Mutating a minibinder against a Crp/Fnr family regulator

A phenylalanine on the target, a Crp/Fnr family transcriptional regulator from Eubacteriales, meets our 63-residue starting minibinder in two ways: it lies against hydrophobic side chains and offers its backbone for a hydrogen bond. The structures and binding effects here are all computed, not measured, and may be mistaken.

Target sequence: MDRQALPALRHCYLCSGMTDEQILQFMDLAPGTIKLYEKGSLVFQQGDKPERLFVLIKGKACISRDTLAGKRLLIATIDRPGDVFGEVYLFIEEPYEVQAEAEERSVVLELPGTAFTAGTAAPAALGNLLKNNLLRVFAGKAYTLSNRVRVLGCGSIREKIAQYLLQRHSDGPGGVPSREQMAEYMNVARPSLSRELSRMQEEGIIELSGREITVKDQERLESYL

Starting binder: GFPEVMIEIYDIMQQDVSQAEKISKVKELVRSNPDLSRFEKKFIVNLMGVVVDDPDAFKDLLN

That residue is F91, which forms a hydrophobic patch with the target's V88, I92 and F138. The binder's third helix covers it with F43, N46 and L47, while its first helix lays P3, M6, I7 and Y10 along the target helix running from L135 to S146. Every mutation is in the binder, and every residue numbered above 63 is the target's.

The predicted consequence of I7F with Q14F is weakened binding. In the first helix, I7 rests against target Y143 and Q14 just grazes N132. With phenylalanine at both positions, the mutant has no reliable placement on the target. The rings may be too bulky, but neither can be blamed alone, and the starting sequence remains the working design.

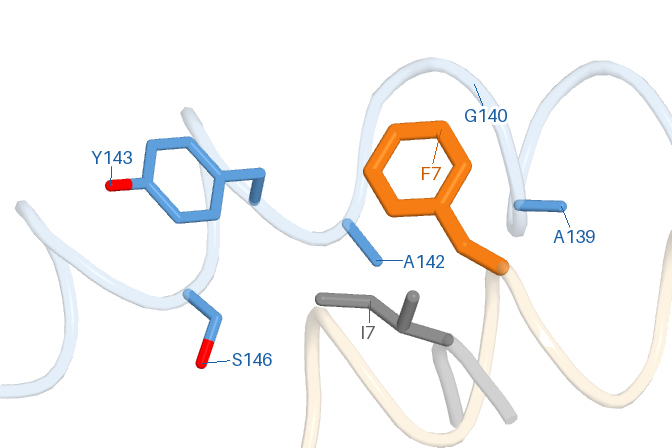
I7F near target A139, A142, Y143 and S146, with the old side chain gray, the new one orange and target residues blue. In every panel, a dashed line is a polar contact in that particular model; some don't hold up in repeat predictions, and the text doesn't count them.

Modelled engagement of the target by the Q15E and S37N mutant persists essentially unchanged. Both positions lie in loops and make no lasting contact before or after, which probably explains why even an added charge matters so little. Neither mutation is kept.

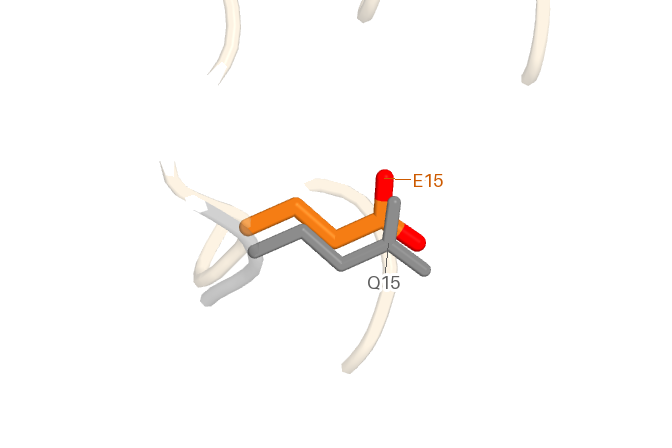
Q15E, with no target residue near enough to be drawn.

All told, the I7Y and N46H mutant is expected to bind more weakly. It replaces both the isoleucine against target Y143 and the asparagine that hydrogen bonds to the backbone of F91, and no trustworthy complex emerges. A ring at position 7 again accompanies a loss, though disturbing the backbone bond could equally account for it.

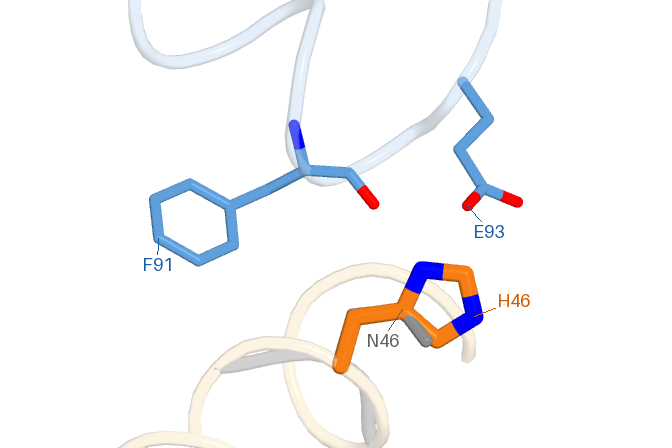
N46H beside target F91 and E93, with the mutant laid onto the earlier design's pose.

With the working design as the baseline, V51Q raises predicted affinity. The valine, in the third helix, touches target L135. Glutamine instead lies along K131 and hydrogen bonds to its backbone. The longer side chain and its neutral amide seem to reach a polar partner that valine cannot use. V51Q joins the working design.

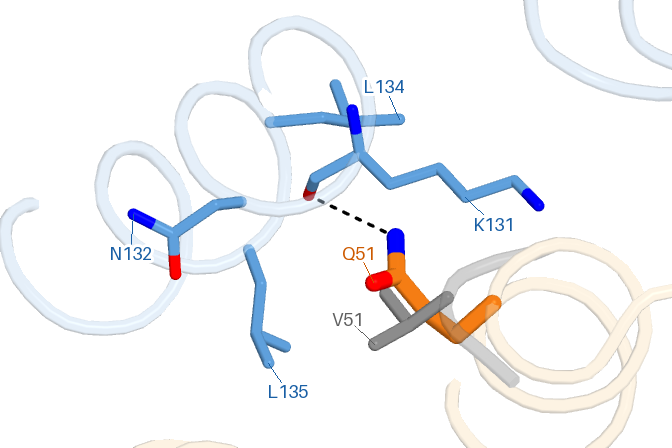
V51Q among target K131, N132, L134 and L135.

As far as predicted binding goes, Q51D is severely detrimental. The glutamine's bond to target K131 is given up, and the binder cannot be placed with any certainty. An acid beside a lysine sounds attractive, but the partner here is the backbone. Aspartate is shorter and cannot donate a hydrogen bond to a carbonyl, a plausible reason for the loss. Q51 stays.

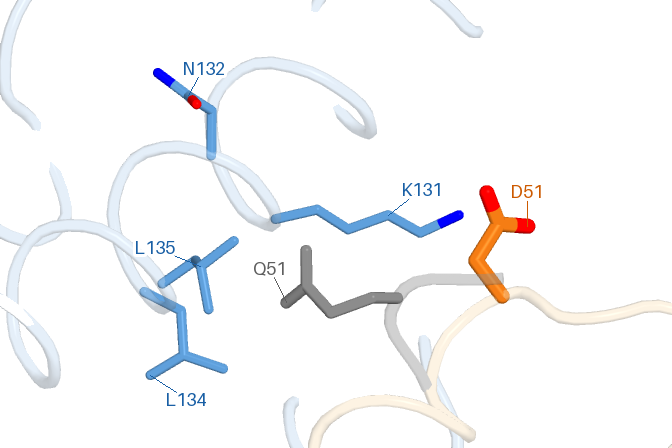
Q51D superimposed on the earlier design's pose, near target K131, N132, L134 and L135.

Combining Y10I with Q51W results in greatly weakened binding in the prediction. Y10 normally spreads across target L135, R136 and A139, while Q51 holds the K131 backbone. The mutant, which finds no convincing pose, removes a broad ring from one helix and puts a bulky one on the other. Either could be responsible, and both are dropped.

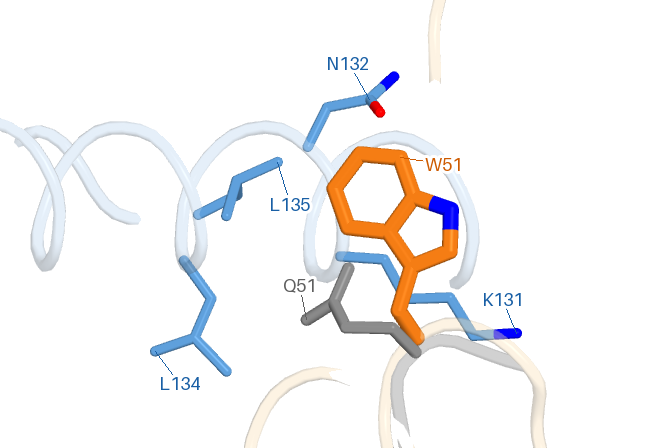
Q51W with target K131, N132, L134 and L135.

Computed engagement of the target by the Y10M mutant wanes. Methionine still reaches target L135, R136 and A139, though nearby the binder's Q14 loses a hydrogen bond to N132. Reaching the same neighbours appears not to be enough: a flat, rigid ring probably covers this surface better than a flexible chain. The tyrosine is retained.

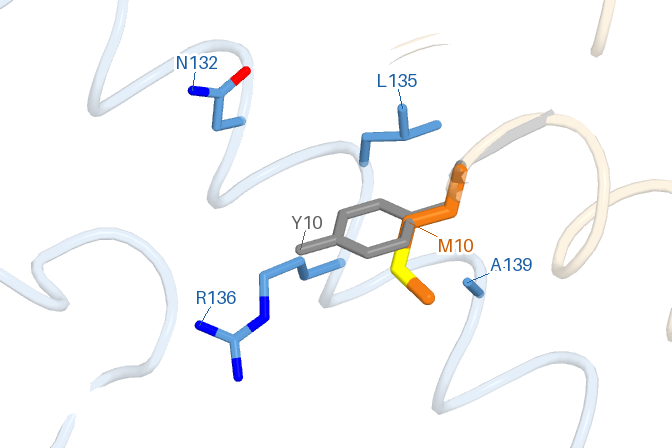
Y10M facing target N132, L135, R136 and A139.

Overall, the F39W mutant is predicted to bind about as well as the working design. F39, in the third helix, leans on target E94, and tryptophan keeps that contact while extending to I92. Extra aromatic surface apparently buys little beside this acidic loop, and the mutation is not carried forward.

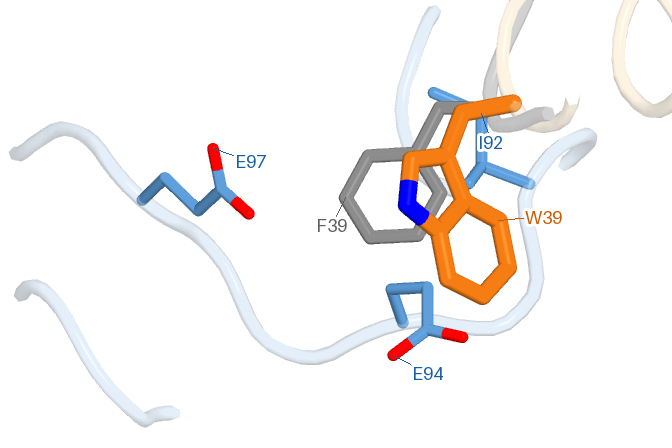
F39W next to target I92, E94 and E97.

Against the working design, F43A with M48K sharply lowers predicted affinity. F43 nestles among target V88, F91, I92 and F138, whereas M48 only brushes L135. The mutant has no dependable bound arrangement. I suspect the hollow that alanine would leave over the hydrophobic patch, but the new lysine's charge may also contribute.

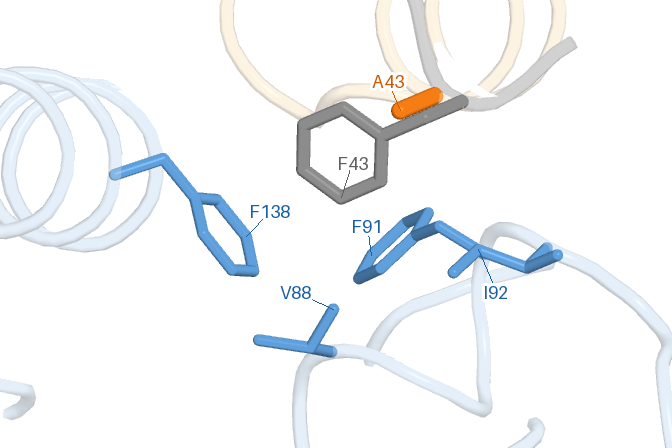
F43A laid onto the earlier design's pose, among target V88, F91, I92 and F138.

For modelled binding, Y10W together with F39R is strongly beneficial. Tryptophan keeps the tyrosine's contacts with target L135, R136 and A139 and also reaches N132. Arginine still lies against E94, but now forms salt bridges with E94 and E97. A broader ring on the helix and a positive charge at the acidic loop both make chemical sense, and the credit cannot be divided. Both enter the working design.

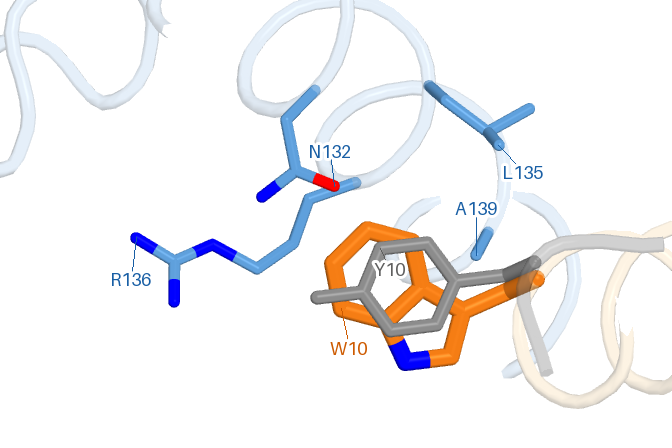
Y10W against target N132, L135, R136 and A139.

The expected consequence of I7F with W10Y is much weaker binding. Tyrosine keeps target L135 and R136 but lacks tryptophan's contacts with N132 and A139, and F7 keeps Y143 but loses A142. The first helix seems to resettle: binder F2 and M6 gain contacts, while P3 leaves L145 and E4 loses its hydrogen bond to S146. With I7F present, this is no clean test of the tryptophan. I7 and W10 stay.

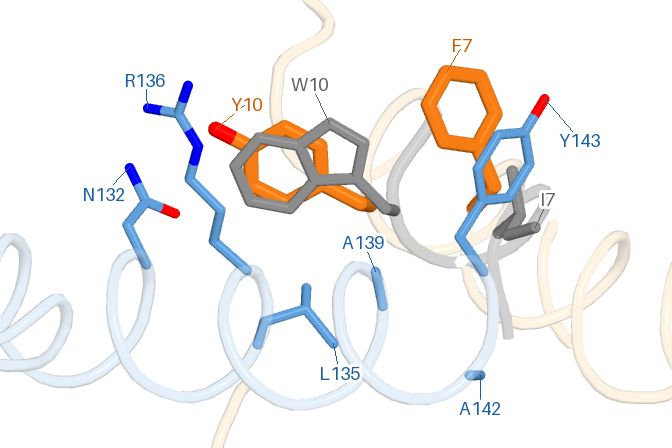
W10Y and I7F along target N132, L135, R136, A139, A142 and Y143.

With V50A and D53G, predicted engagement of the target declines. V50 by now touches target T117, and alanine does so too. Glycine, however, removes the salt bridge from the binder's loop residue D53 to K131. That is the visible loss, although a looser loop or the smaller side chain at 50 could also matter. Neither is kept.

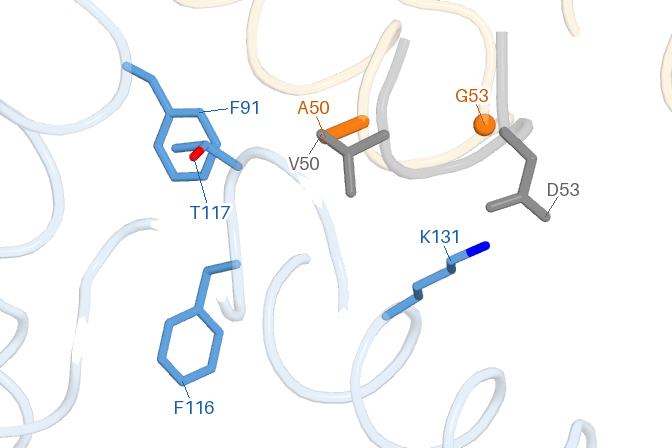
V50A and D53G near target F91, F116, T117 and K131.

All told, the M6V and P55K mutant binds more strongly in the model. M6 touches target A142, and valine touches both A142 and F138, suggesting that a compact, branched side chain fits this hydrophobic spot well. Position 55, in a loop, makes no persistent contact as either proline or lysine, but an indirect contribution cannot be excluded. The working design takes both.

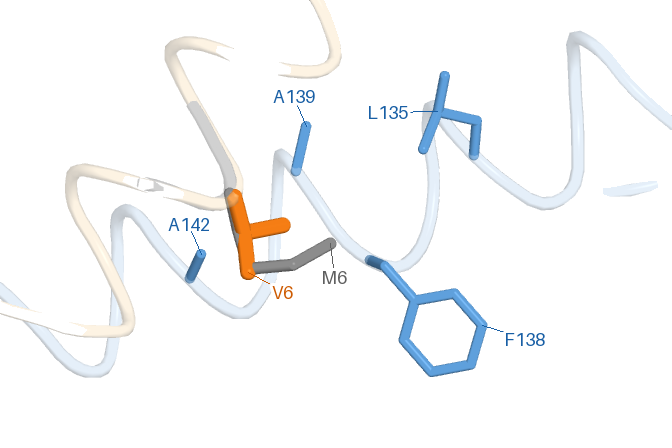
M6V beside target L135, F138, A139 and A142.

From this baseline, W10L with K42D greatly lowers expected affinity. Binder K42 hydrogen bonds to the backbone of target I92 and forms a salt bridge with E93, so aspartate would bring a negative charge to an already acidic loop. Leucine, meanwhile, offers less surface than the tryptophan spanning N132 to A139. Both explanations are inferences, since the mutant yields no credible complex.

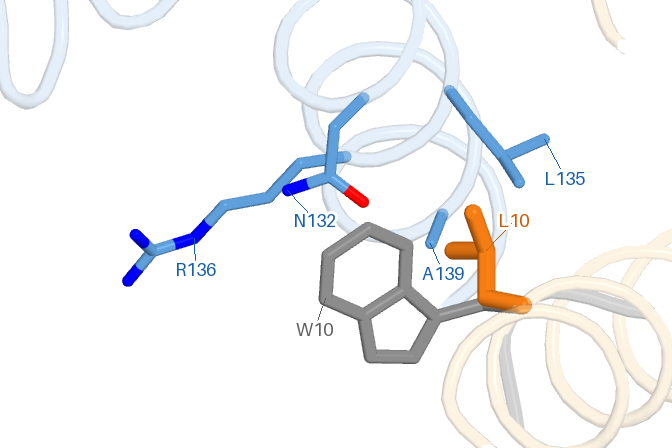
W10L overlaid on the earlier design's pose, with target N132, L135, R136 and A139.

As far as computed binding goes, Q14F with R39H is highly detrimental. Phenylalanine touches target N132 but cannot keep glutamine's hydrogen bond to it, and binder W10 loses N132 as well. Histidine, mostly uncharged, settles against I92 without arginine's salt bridges to E94 and E97. Binder K42 picks up E94, apparently too little to offset polar losses on both helices. Q14 and R39 remain.

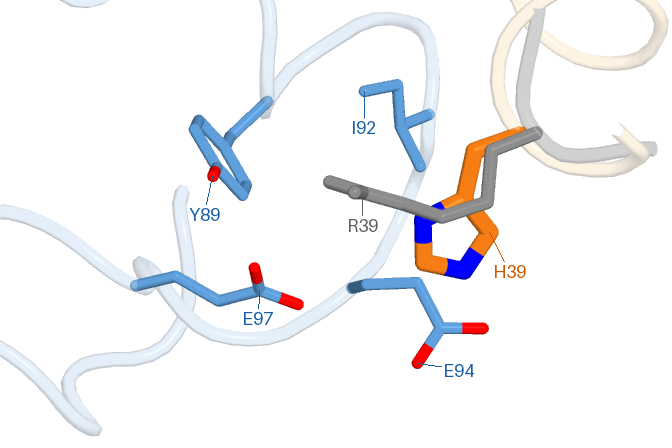
R39H near target Y89, I92, E94 and E97.

Q51Y leads to weakened binding in the prediction. Tyrosine looks well accommodated, lying against target K131 and L135 and hydrogen bonding to N132, but it lacks glutamine's bond to the K131 backbone. Together with the valine and aspartate results, this suggests that the particular bond matters more than added surface. The working design keeps Q51.

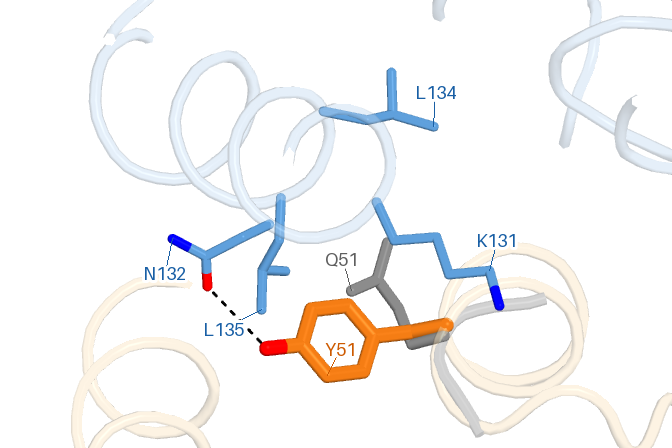
Q51Y among target K131, N132, L134 and L135.

Modelled engagement by the P3V and E4Y mutant wanes. Near the start of the first helix, valine preserves proline's contacts with target A142, L145 and S146. Tyrosine gives up the glutamate's hydrogen bond to S146 and finds no stable partner. That lost bond is a likely cause, though replacing proline could also alter how the helix begins. Both are set aside.

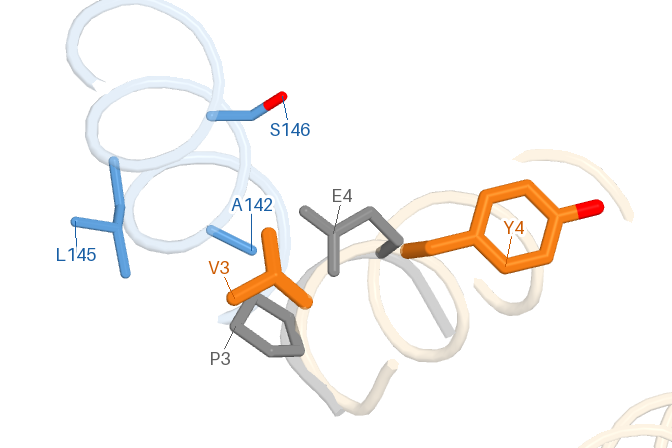
P3V and E4Y beside target A142, L145 and S146.

On balance, the F43L mutant is predicted to bind much as the working design does. Leucine keeps target V88, I92 and F138 but loses F91. Elsewhere, binder I9 reaches L135, R39 hydrogen bonds to Y89 and K42 pairs with E94, while P3, R39 and K42 ease away from S146, E94 and E93 respectively. These shifts may roughly cancel, and F43 is retained.

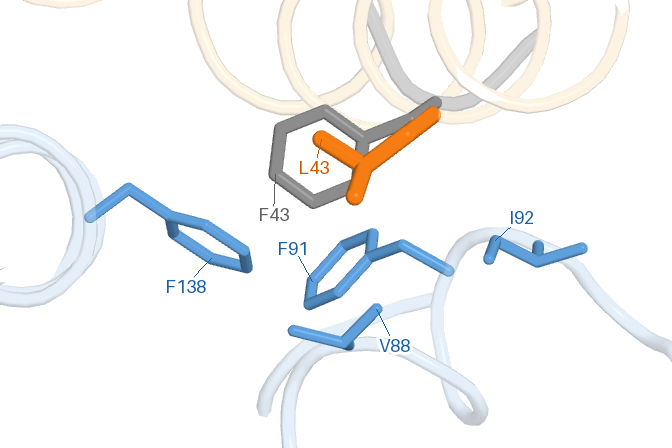
F43L among target V88, F91, I92 and F138.

The best design overall carries M6V, Y10W, F39R, V51Q and P55K. Its interface is modelled with confidence, and it is predicted to bind far better than the start.

Final binder: GFPEVVIEIWDIMQQDVSQAEKISKVKELVRSNPDLSRREKKFIVNLMGVQVDDKDAFKDLLN

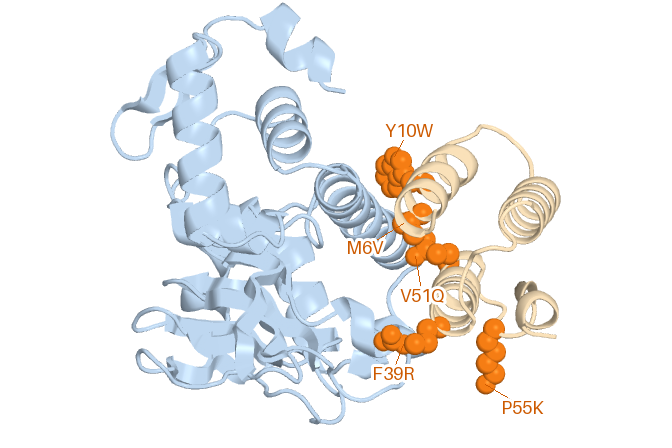
The whole final complex, with the target pale blue, the binder pale orange and side chains that differ from the start as orange spheres.

Along the target helix, the predictions favor a broad aromatic residue at binder position 10, with tryptophan in the best design, compact hydrophobic residues at 6 and 7, and hydrogen-bonding side chains at 4 and 14 for S146 and N132. Over the patch around F91, they favor a substantial hydrophobic residue at 43, either phenylalanine or leucine, with N46 bonding to the backbone. The acidic loop of E93, E94 and E97 appears to want positive charges at 39 and 42, while K131 is best met by glutamine at 51 for its backbone and aspartate at 53 for its charge.

The clearest things to avoid for predicted binding are methionine at 10 and aspartate or tyrosine at 51. Paired mutations also argue, less decisively, against rings at 4, 7 or 14, branched aliphatic residues at 10, alanine at 43, and removing or reversing the charges at 39, 42 and 53.